# Design review: an antibody Fv against glutaminyl-tRNA synthetase

The target was glutaminyl-tRNA synthetase from Bacteroidota, and the sequence shown may be only one of its domains. Structures and binding verdicts alike were computed from modelled interfaces, and nothing here was measured. Residues are numbered sequentially along each chain.

Target: MKQLLLTLLSVASFSLNAQESPKPLKLDQNKKVIEVLASCGSCNFKMKVPGCPLAIKMDDKFYLVEGTKIDDHGDAHADDGFCNAIKKAKVQGSIEGERFKVTYFEIIKEGPKK

Starting Fv, VH then VL: VH: EVQLVESGGGLIQPGGSLRLSCVVSGFTISKAHMSWIRQAPGKGLEWVSVILIKGDTDYADSVKGRFTISRDSSQNTLYLQMNSLRAEDTAVYYCARYEKGFDAWGQGTLVTVSS VL: DIQMTQSPSPLSASVGDRVTITCQASQDIFKFLNWYQQKPGKAPKLLIHDASTLEAGVPSRFSGSGSGTDFTFTISSLQPEDIATYYCQQGLSYPITFGGGTKVEIK

Predicted complex (target, then binder):
Amino acid sequence: MKQLLLTLLSVASFSLNAQESPKPLKLDQNKKVIEVLASCGSCNFKMKVPGCPLAIKMDDKFYLVEGTKIDDHGDAHADDGFCNAIKKAKVQGSIEGERFKVTYFEIIKEGPKK
Amino acid sequence: EVQLVESGGGLIQPGGSLRLSCVVSGFTISKAHMSWIRQAPGKGLEWVSVILIKGDTDYADSVKGRFTISRDSSQNTLYLQMNSLRAEDTAVYYCARYEKGFDAWGQGTLVTVSS
Amino acid sequence: DIQMTQSPSPLSASVGDRVTITCQASQDIFKFLNWYQQKPGKAPKLLIHDASTLEAGVPSRFSGSGSGTDFTFTISSLQPEDIATYYCQQGLSYPITFGGGTKVEIK
């Protein structure tokens, strides 16, 4: 009985979140983090997509990224930008067809350890 | 200060050839996906061809085998070689840059294919 | 190939009216949908990319919404300078395809 009432309240909460602008990307401590390769899908993953959309390679498959954009991660056209480089990233999210809907996205920096 | 300027349009008979040019300034042409888009008089927009940053090309089925897109990075210029022209190729031809959409366009050059 | 169906066409409205144009894709294009304005004798101008993101300098009376197959473009209060033909365009795959256009006129 208490679980059914909590479930109804949870539905109301989901509706409020769905009406807001895109949620900030935050690490969910309760979910697995997946390490992927990230880059411009057309330039560096040879996907047949217009422009330079952000994409990931995971388990030898390519997915267009939803939930963050290529320009959110610096100048894509810089020498080390996503148009010119493939970078490692930590992600959380779900696969929907040929898309990966992120809830967390963080570029892994390859610099020396402190 | 991005600017694209098309040239090379004109009147041509069916079966003829034309070469369109698009001189670009304000960005380096080899660092952008570049397309030709055409618009027949009183009609909508039709994508014709693309050359990608890495140099790969693609074409609409209606022009495949007759049209060739190319670029010259030293002159910052896009080209469209049009061979075996037909009446249905009559249109204003635009060159355009594609980032998140076609965010920069030239003024267009008119190609008329008529007997 | 992905077909794009626009409606209405044409559209007549008065200055100050709310104008709504719809665009339907023949398959799921996610949010890869752009809107353009074209005035007579001019090149198209990109207004909105990724369904809802306004290009810099585009007035806030323009907006876009939708995902998947059904998209909406809105002018909240039509101005005389908004008389133009509007096109949607899918940005998911080659060949790139446009809607047939919606000519907006003042009645």

## The VL loops around P50, L64 and R99

The first mutant carried VL F30L + VL D50T + VL G91L. In the starting design, which was the first template, F30 in CDR-L1 packed on target E66 and R99. D50 in CDR-L2 made slight contact with target K69, and G91 in CDR-L3 did the same with target P50. One would expect this mutant, compared with the template, to bind the target far more weakly, so the template stayed as it was. The model gave no reliable placement for the new side chains. Leucine's bulk at a glycine position may have been a cause, but the three replacements cannot be separated.

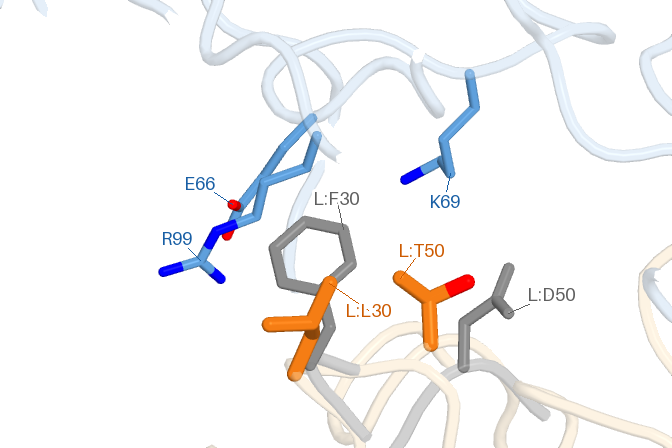
VL F30L + VL D50T near target E66, K69 and R99, with the old side chains in gray, the new ones in orange and the target's residues in blue. These views use one predicted model apiece and draw its polar contacts as dashes; only those that persist from model to model count as bonds in the text.

The next mutant combined VH Y98V + VL F32E + VL S93R. Y98 in CDR-H3 packed on target P50 and G51, F32 in CDR-L1 packed on target P53 and L64, and S93 in CDR-L3 lightly touched target K48 and P50. Predicted affinity for this mutant went down sharply, and the template was kept. No trustworthy pose was available to show what replaced those contacts. A likely cost was the negative charge of E32 facing apolar P53 and L64, although either of the other replacements could have contributed.

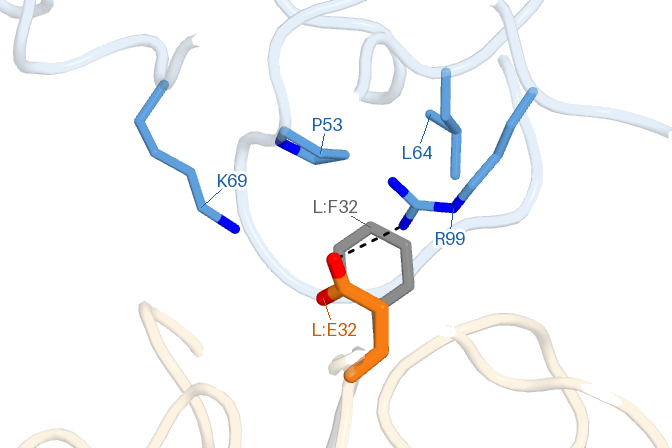
VL F32E near target P53, L64, K69 and R99.

## CDR-H2 at C43 and CDR-L3 at P50

VH I53F + VL S93Q came next. I53 in CDR-H2 packed on target C43, while S93 made only slight contact with target K48 and P50. With both replacements in place, predicted binding to the target was weaker than for the template, which did not change. F53 still packed on C43, Q93 added a light touch on target V49, and VH K54 gained an H-bond to target N44. These contacts do not explain the drop.

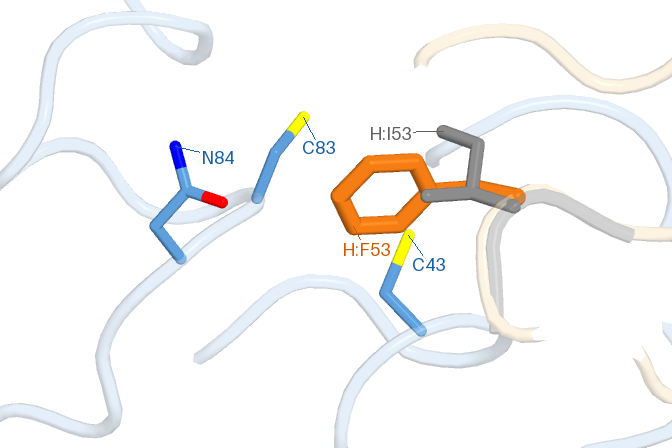
VH I53F near target C43, C83 and N84, with the old binder laid onto the new pose.

The following mutant carried VL L92A + VL S93N, two neighbors in CDR-L3. L92 lightly touched target K48, V49, P50 and L64, and S93 lightly touched K48 and P50. Once these replacements were considered, binding was expected to decrease relative to the template, and neither was carried forward. A92 kept only faint contact with V49 and P50, while N93 reached the same two residues as the serine had. The smaller alanine probably covered less apolar surface, though N93 may also have played a part.

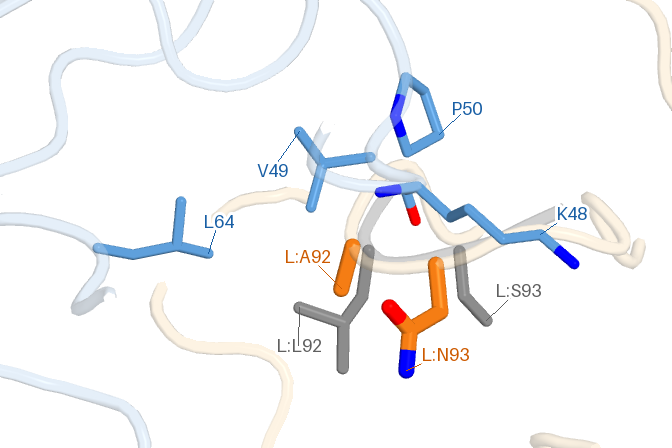
VL L92A + VL S93N near target K48, V49, P50 and L64.

Next came VH I53Y + VH Y98F + VL Y94N. I53 packed on target C43, Y98 on target P50 and G51, and Y94 in CDR-L3 on target K48, V49 and P50. One would expect this mutant to bind the target much more weakly than the template, which stayed in place. Y53 reached further, packing on C43, H77, C83 and N84 with an H-bond to N84, and F98 kept both of its partners. K54 gained an H-bond to N44, VH D58 a salt bridge with K48, and VH L52 packing on S42, but VH H33 lost its H-bond to S42. N94 packed only on K48, with a backbone-to-backbone H-bond there. Losing the tyrosine ring over V49 and P50 may have outweighed the gains.

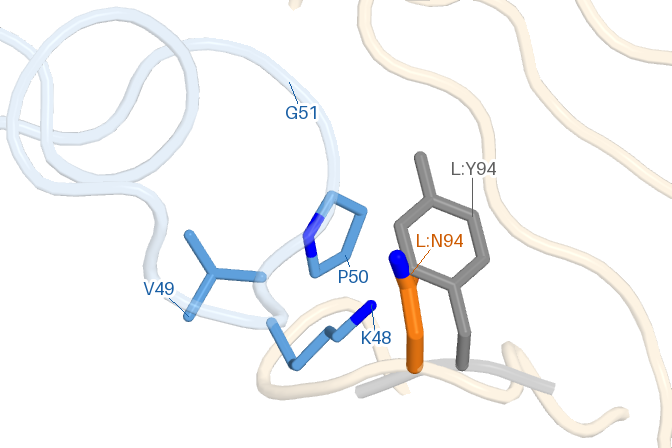
VL Y94N near target K48, V49, P50 and G51.

The next mutant was VH K54E + VL G91P. K54 packed on target C43, and G91 made slight contact with target P50. Predicted affinity for the pair fell by a large margin, leaving the template untouched. The interface was not modelled with enough confidence to read new contacts. Proline is far more rigid than glycine and may have disturbed CDR-L3, but the charge reversal at position 54 is an equally open explanation.

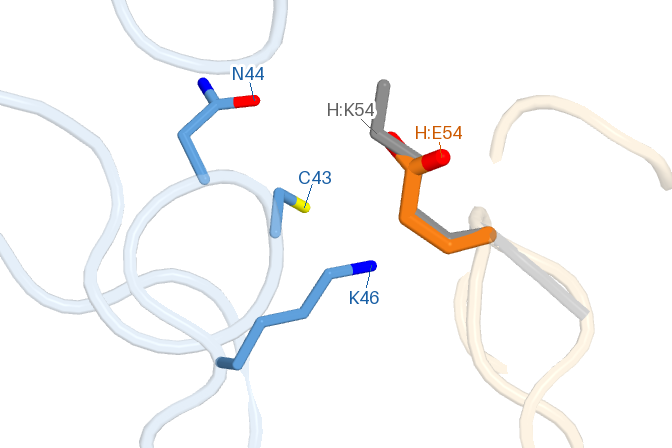
VH K54E near target C43, N44 and K46, with the mutant laid onto the earlier design's pose.

## The VH face over S42, C43 and K48

VH H33F + VH L52W followed. H33 in CDR-H1 made H-bonds to target S42 and to the backbone of target G51, and also packed on G51. L52 in CDR-H2 had no steady contact with the target. With these two replacements, predicted binding was stronger than for the template, so the mutant became the new template and both were carried forward. F33 gave up the H-bonds but packed on S42, C43 and G51. W52 packed on S42, K46 and K48, and K54 gained an H-bond to N44. Broader aromatic contact probably made up for the lost H-bonds, but the credit belongs to the pair.

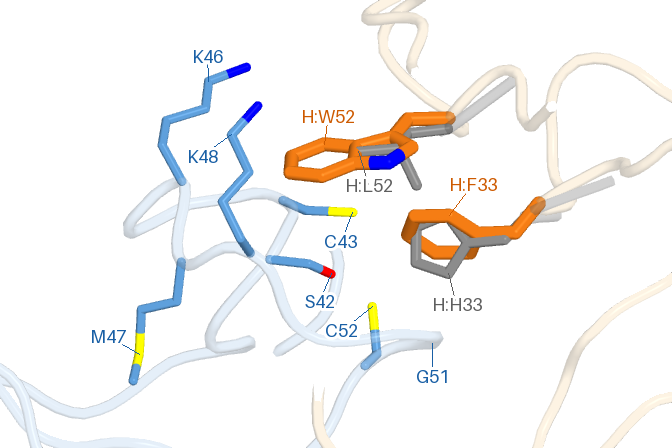
VH H33F + VH L52W near target S42, C43, K46, M47, K48, G51 and C52.

On that template, the next mutant carried VH K54L + VH Y98Q. K54 now made an H-bond to target N44, and Y98 packed on target P50 and G51. Once both replacements were considered, binding was expected to decrease greatly, and F33 and W52 remained the only changes carried. The predicted pose was too uncertain to interpret. Leucine's side chain cannot form an H-bond and glutamine has no aromatic ring, so either position could have been responsible.

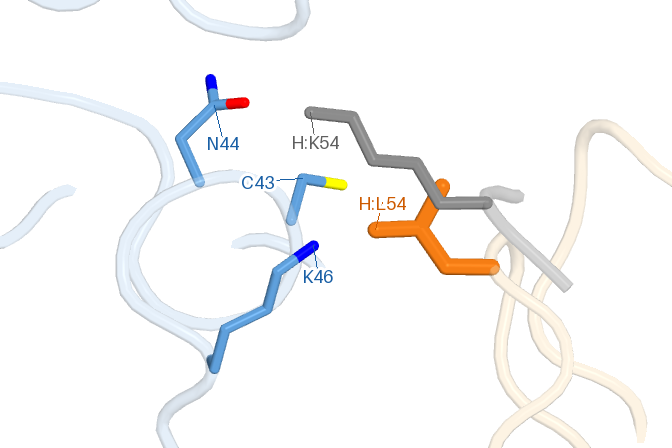
VH K54L near target C43, N44 and K46.

## The VL loops at K69, L64 and R99

VL T53A + VL L92I was tried next. T53 in CDR-L2 barely reached target K69, and L92 made light contact with target K48, V49, P50 and L64. One would expect this mutant to bind the target about as tightly as the template, which was retained. A53 had no steady contact, while I92 packed on L64. Isoleucine is close to leucine in size and polarity, which may be why the exchange was tolerated.

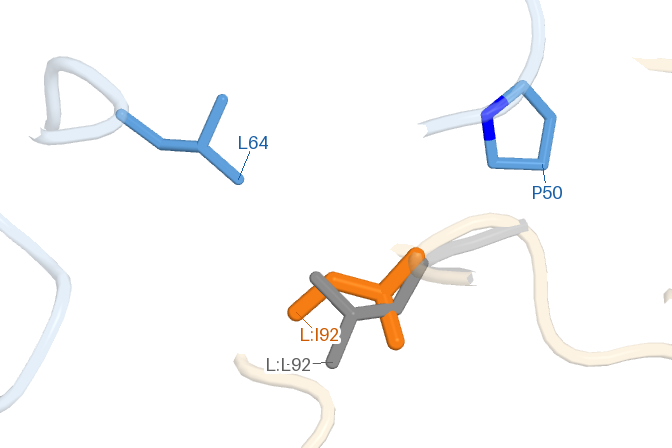
VL L92I near target P50 and L64.

The next mutant combined VH D58N + VL G91D + VL I96V. D58 in CDR-H2 lightly touched target K48, G91 sat lightly against target P50, and I96 in CDR-L3 packed on P50. Predicted affinity went down steeply, and the template did not move. No dependable pose emerged. A charged aspartate beside apolar P50 was one plausible burden, but nothing isolated it from the other two replacements.

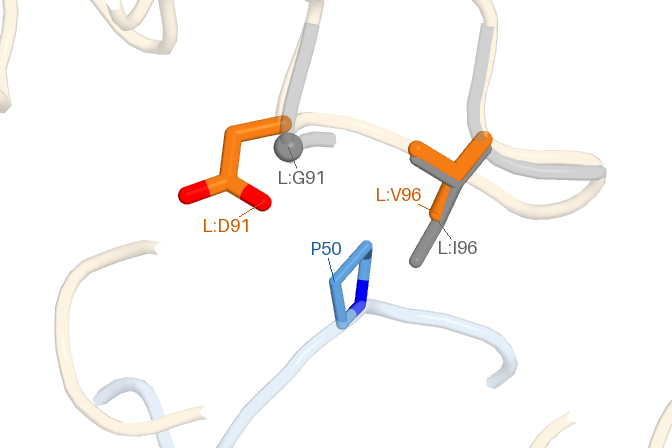
VL G91D + VL I96V near target P50.

VL D28N + VL L92V + VL Y94H changed three more positions. D28 in CDR-L1 held a salt bridge with target R99, L92 lightly touched target K48, V49, P50 and L64, and Y94 packed on K48, V49 and P50. With all three in place, predicted binding was far weaker than for the template, so none was adopted. H94 kept its three partners and V92 still made light contacts, but N28 had none. W52 gained an H-bond to the backbone of V49, and D58 a salt bridge with K48. F33 no longer packed on S42, W52 no longer on K46, and F32 no longer on P53. Losing the negative charge opposite R99 was the clearest likely cost.

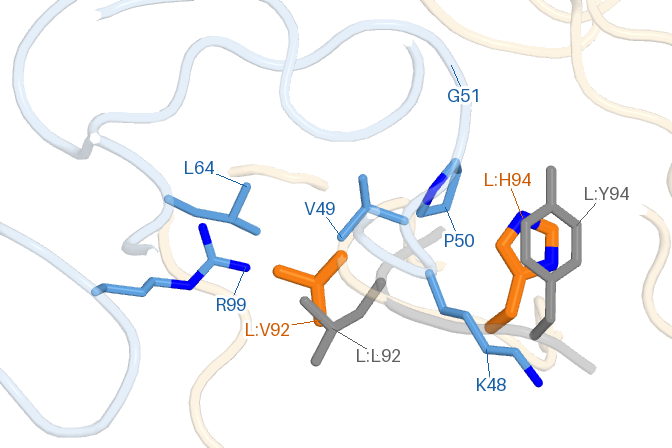
VL L92V + VL Y94H near target K48, V49, P50, G51, L64 and R99.

## CDR-H1 at S42, C43 and G51

The next mutant carried VH F33H + VL G91L + VL L92I. F33 packed on target S42, C43 and G51, G91 made slight contact with target P50, and L92 lightly touched K48, V49, P50 and L64. This restored the starting histidine at position 33 while keeping W52. Binding was expected to decrease strongly relative to the template, which stayed the same. The new contacts could not be placed with confidence. Since L92I had been tolerated alongside T53A, suspicion fell more on F33H or G91L, without separating them.

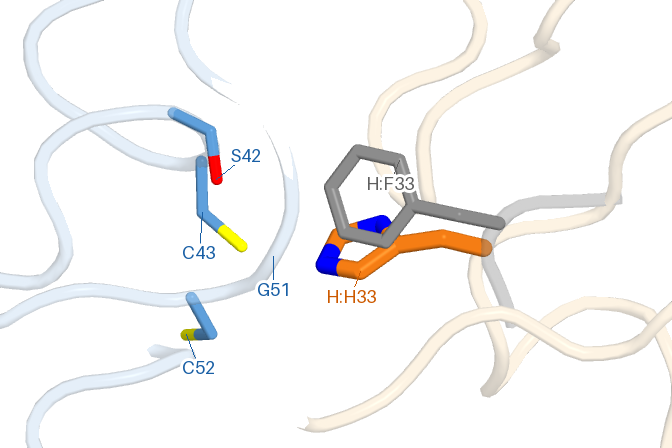
VH F33H near target S42, C43, G51 and C52.

VH F33Q + VH K100H + VL S93Y followed. F33 packed on target S42, C43 and G51, K100 in CDR-H3 formed a salt bridge with target D71, and S93 lightly touched target K48 and P50. One would expect this mutant to bind the target far more weakly than the template, which held its place. Q33 packed on P50 and G51 and made an H-bond to the backbone of G51, H100 kept an H-bond to D71, and Y93 made one to E98. W52 gained an H-bond to the backbone of V49 but lost its packing on S42 and K46, and K54 lost its H-bond to N44. Polar glutamine was probably a poor substitute for the phenylalanine ring, though the mutant does not isolate it.

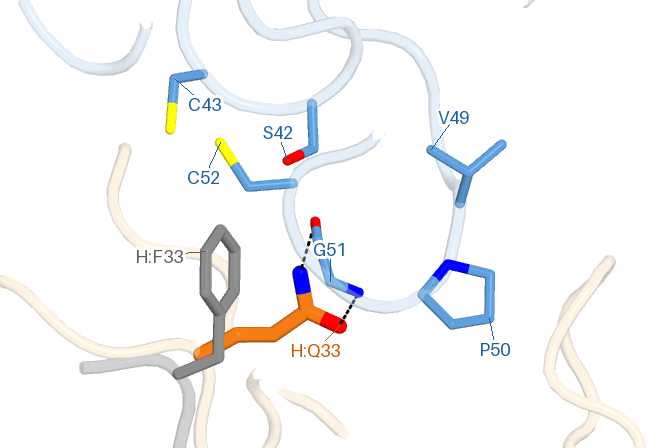
VH F33Q near target S42, C43, V49, P50, G51 and C52.

## The lysines K46, K48 and K69

VH D58Y + VL F30A + VL K31D came next. D58 barely reached target K48, F30 packed on target E66 and R99, and K31 in CDR-L1 had no steady contact with the target. Predicted affinity for this mutant went up, so all three replacements joined F33 and W52 in a new template. Y58 packed on K48, A30 still packed on E66 and R99, and D31 formed a salt bridge with K69. K54 gained an H-bond to the backbone of C43 and D50 packed on K69, while W52 lost its packing on K46. Placing a negative charge near K69 probably helped, but the gain belongs to the three together.

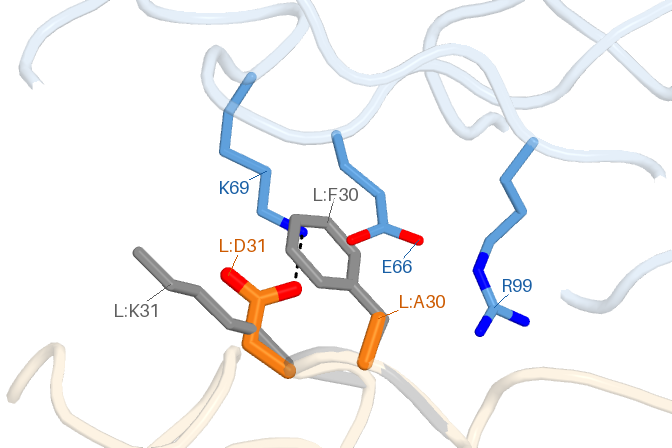
VL F30A + VL K31D near target E66, K69 and R99, with the old binder laid onto the new pose.

The next mutant was VH D56Q + VL F32H. D56 in CDR-H2 held a salt bridge with target K46, and F32 packed on target P53 and L64. With both replacements, predicted binding was about the same as for the template, which was kept. Q56 only grazed K46, and H32 lightly touched P53, L64 and K69. The weaker contacts do not explain why the prediction held level.

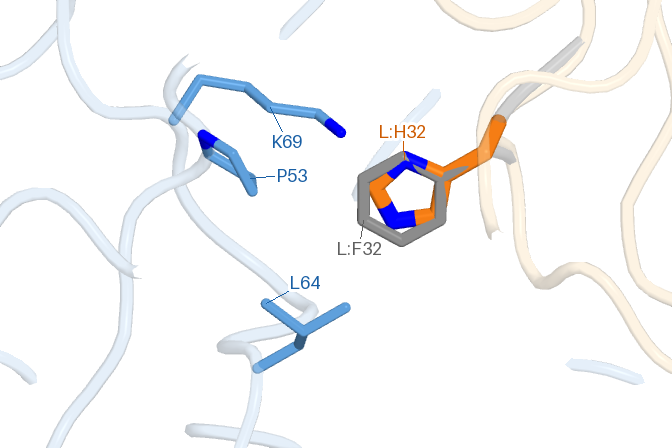
VL F32H near target P53, L64 and K69, with the old binder laid onto the new pose.

VH Y58H + VL D31M changed two recently introduced residues. Y58 packed on target K48, and D31 formed a salt bridge with target K69. Binding was expected to decrease relative to the template, so Y58 and D31 stayed. H58 still packed on K48, but M31 had no steady contact. W52 regained its packing on K46, and K54 lost its H-bond to the backbone of C43. The lost charge pairing with K69 was a likely contributor, not an isolated cause.

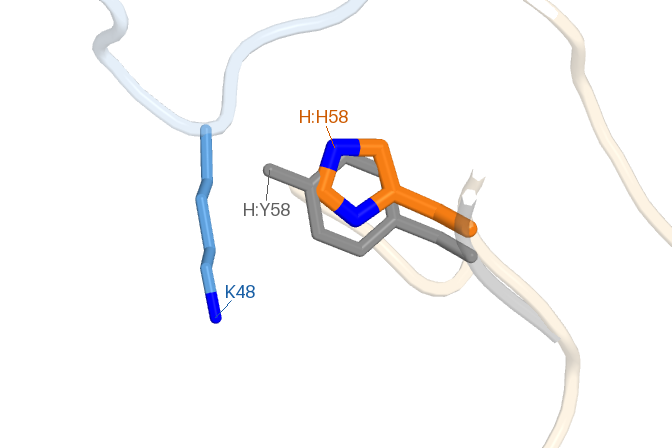
VH Y58H near target K48.

## The aromatic contacts at P50, G51 and L64

VH Y98D + VL Y94P replaced two tyrosines. Y98 packed on target P50 and G51, and Y94 packed on target K48, V49 and P50. One would expect this mutant to bind the target much more weakly than the template, which was unchanged. No firm pose was predicted. Both replacements removed an aromatic ring from the region around P50, a probable cost that cannot be divided between them.

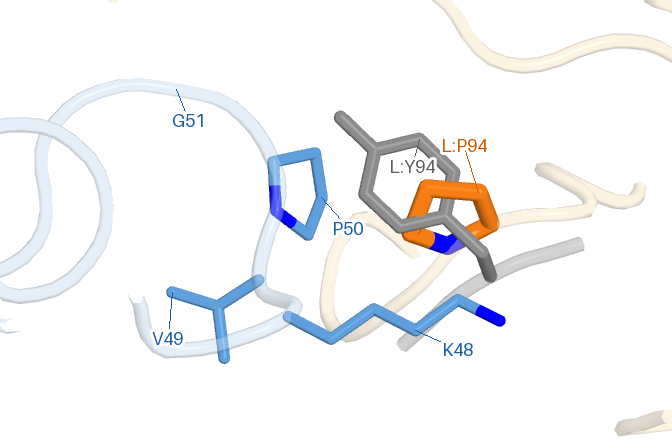
VL Y94P near target K48, V49, P50 and G51.

The last mutant carried VH F33L + VL F32L. F33 packed on target S42, C43 and G51, and F32 packed on target P53 and L64. Predicted affinity went down by a wide margin, and the template stood. L33 packed only on G51, and L32 made faint contact with L64 and K69, although W52 regained its packing on K46. Leucine lacks phenylalanine's flat ring and probably covered these surfaces less well, but the two positions were changed together.

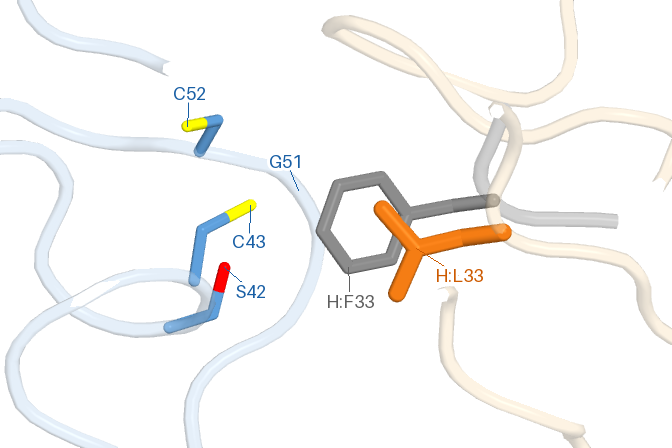
VH F33L near target S42, C43, G51 and C52.

The best design overall was therefore the last template, carrying VH H33F + VH L52W + VH D58Y + VL F30A + VL K31D. Its predicted binding was far stronger than that of the starting design.

Final Fv, VH then VL: VH: EVQLVESGGGLIQPGGSLRLSCVVSGFTISKAFMSWIRQAPGKGLEWVSVIWIKGDTYYADSVKGRFTISRDSSQNTLYLQMNSLRAEDTAVYYCARYEKGFDAWGQGTLVTVSS VL: DIQMTQSPSPLSASVGDRVTITCQASQDIADFLNWYQQKPGKAPKLLIHDASTLEAGVPSRFSGSGSGTDFTFTISSLQPEDIATYYCQQGLSYPITFGGGTKVEIK

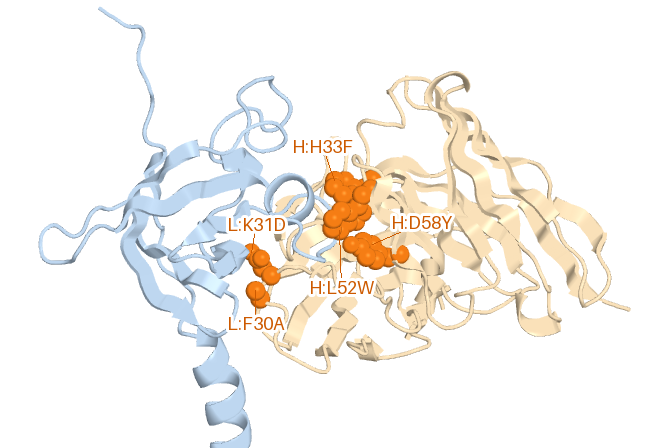
The whole final complex, with the target in pale blue, the binder in pale orange and the side chains that differ from the start shown as orange spheres.

## What this target wants from a binder

The predictions favored an aromatic VH surface over S42, C43, G51 and K48, supplied by F33, W52 and Y58. At position 33, histidine, glutamine and leucine all appeared in much weaker mutants once W52 was present, though always with other replacements. Around P50, the predictions favored keeping VH Y98 and VL Y94. Every mutant that changed either fared far worse, but none tested one alone, and F98 preserved Y98's contacts.

The charged rim called for opposite charges: VL D28 for R99, VL D31 for K69 and VH K100 for D71. VH D56 paired with K46, yet D56Q + F32H was level, so that pair looked less critical. VH K54 was best kept for its H-bonds at C43 and N44, with the same caution about combined changes.

VL G91 was best left as glycine, since leucine, proline and aspartate there all came in much weaker mutants. VL L92 seemed to accept isoleucine, whereas the mutant with alanine was weaker. VL A30 was compatible with the best design, so a large ring was not required there. At VL F32, histidine was tolerated in one pair, while glutamate and leucine appeared in far weaker mutants. Extra contacts alone were a poor guide, as I53Y + Y98F + Y94N showed.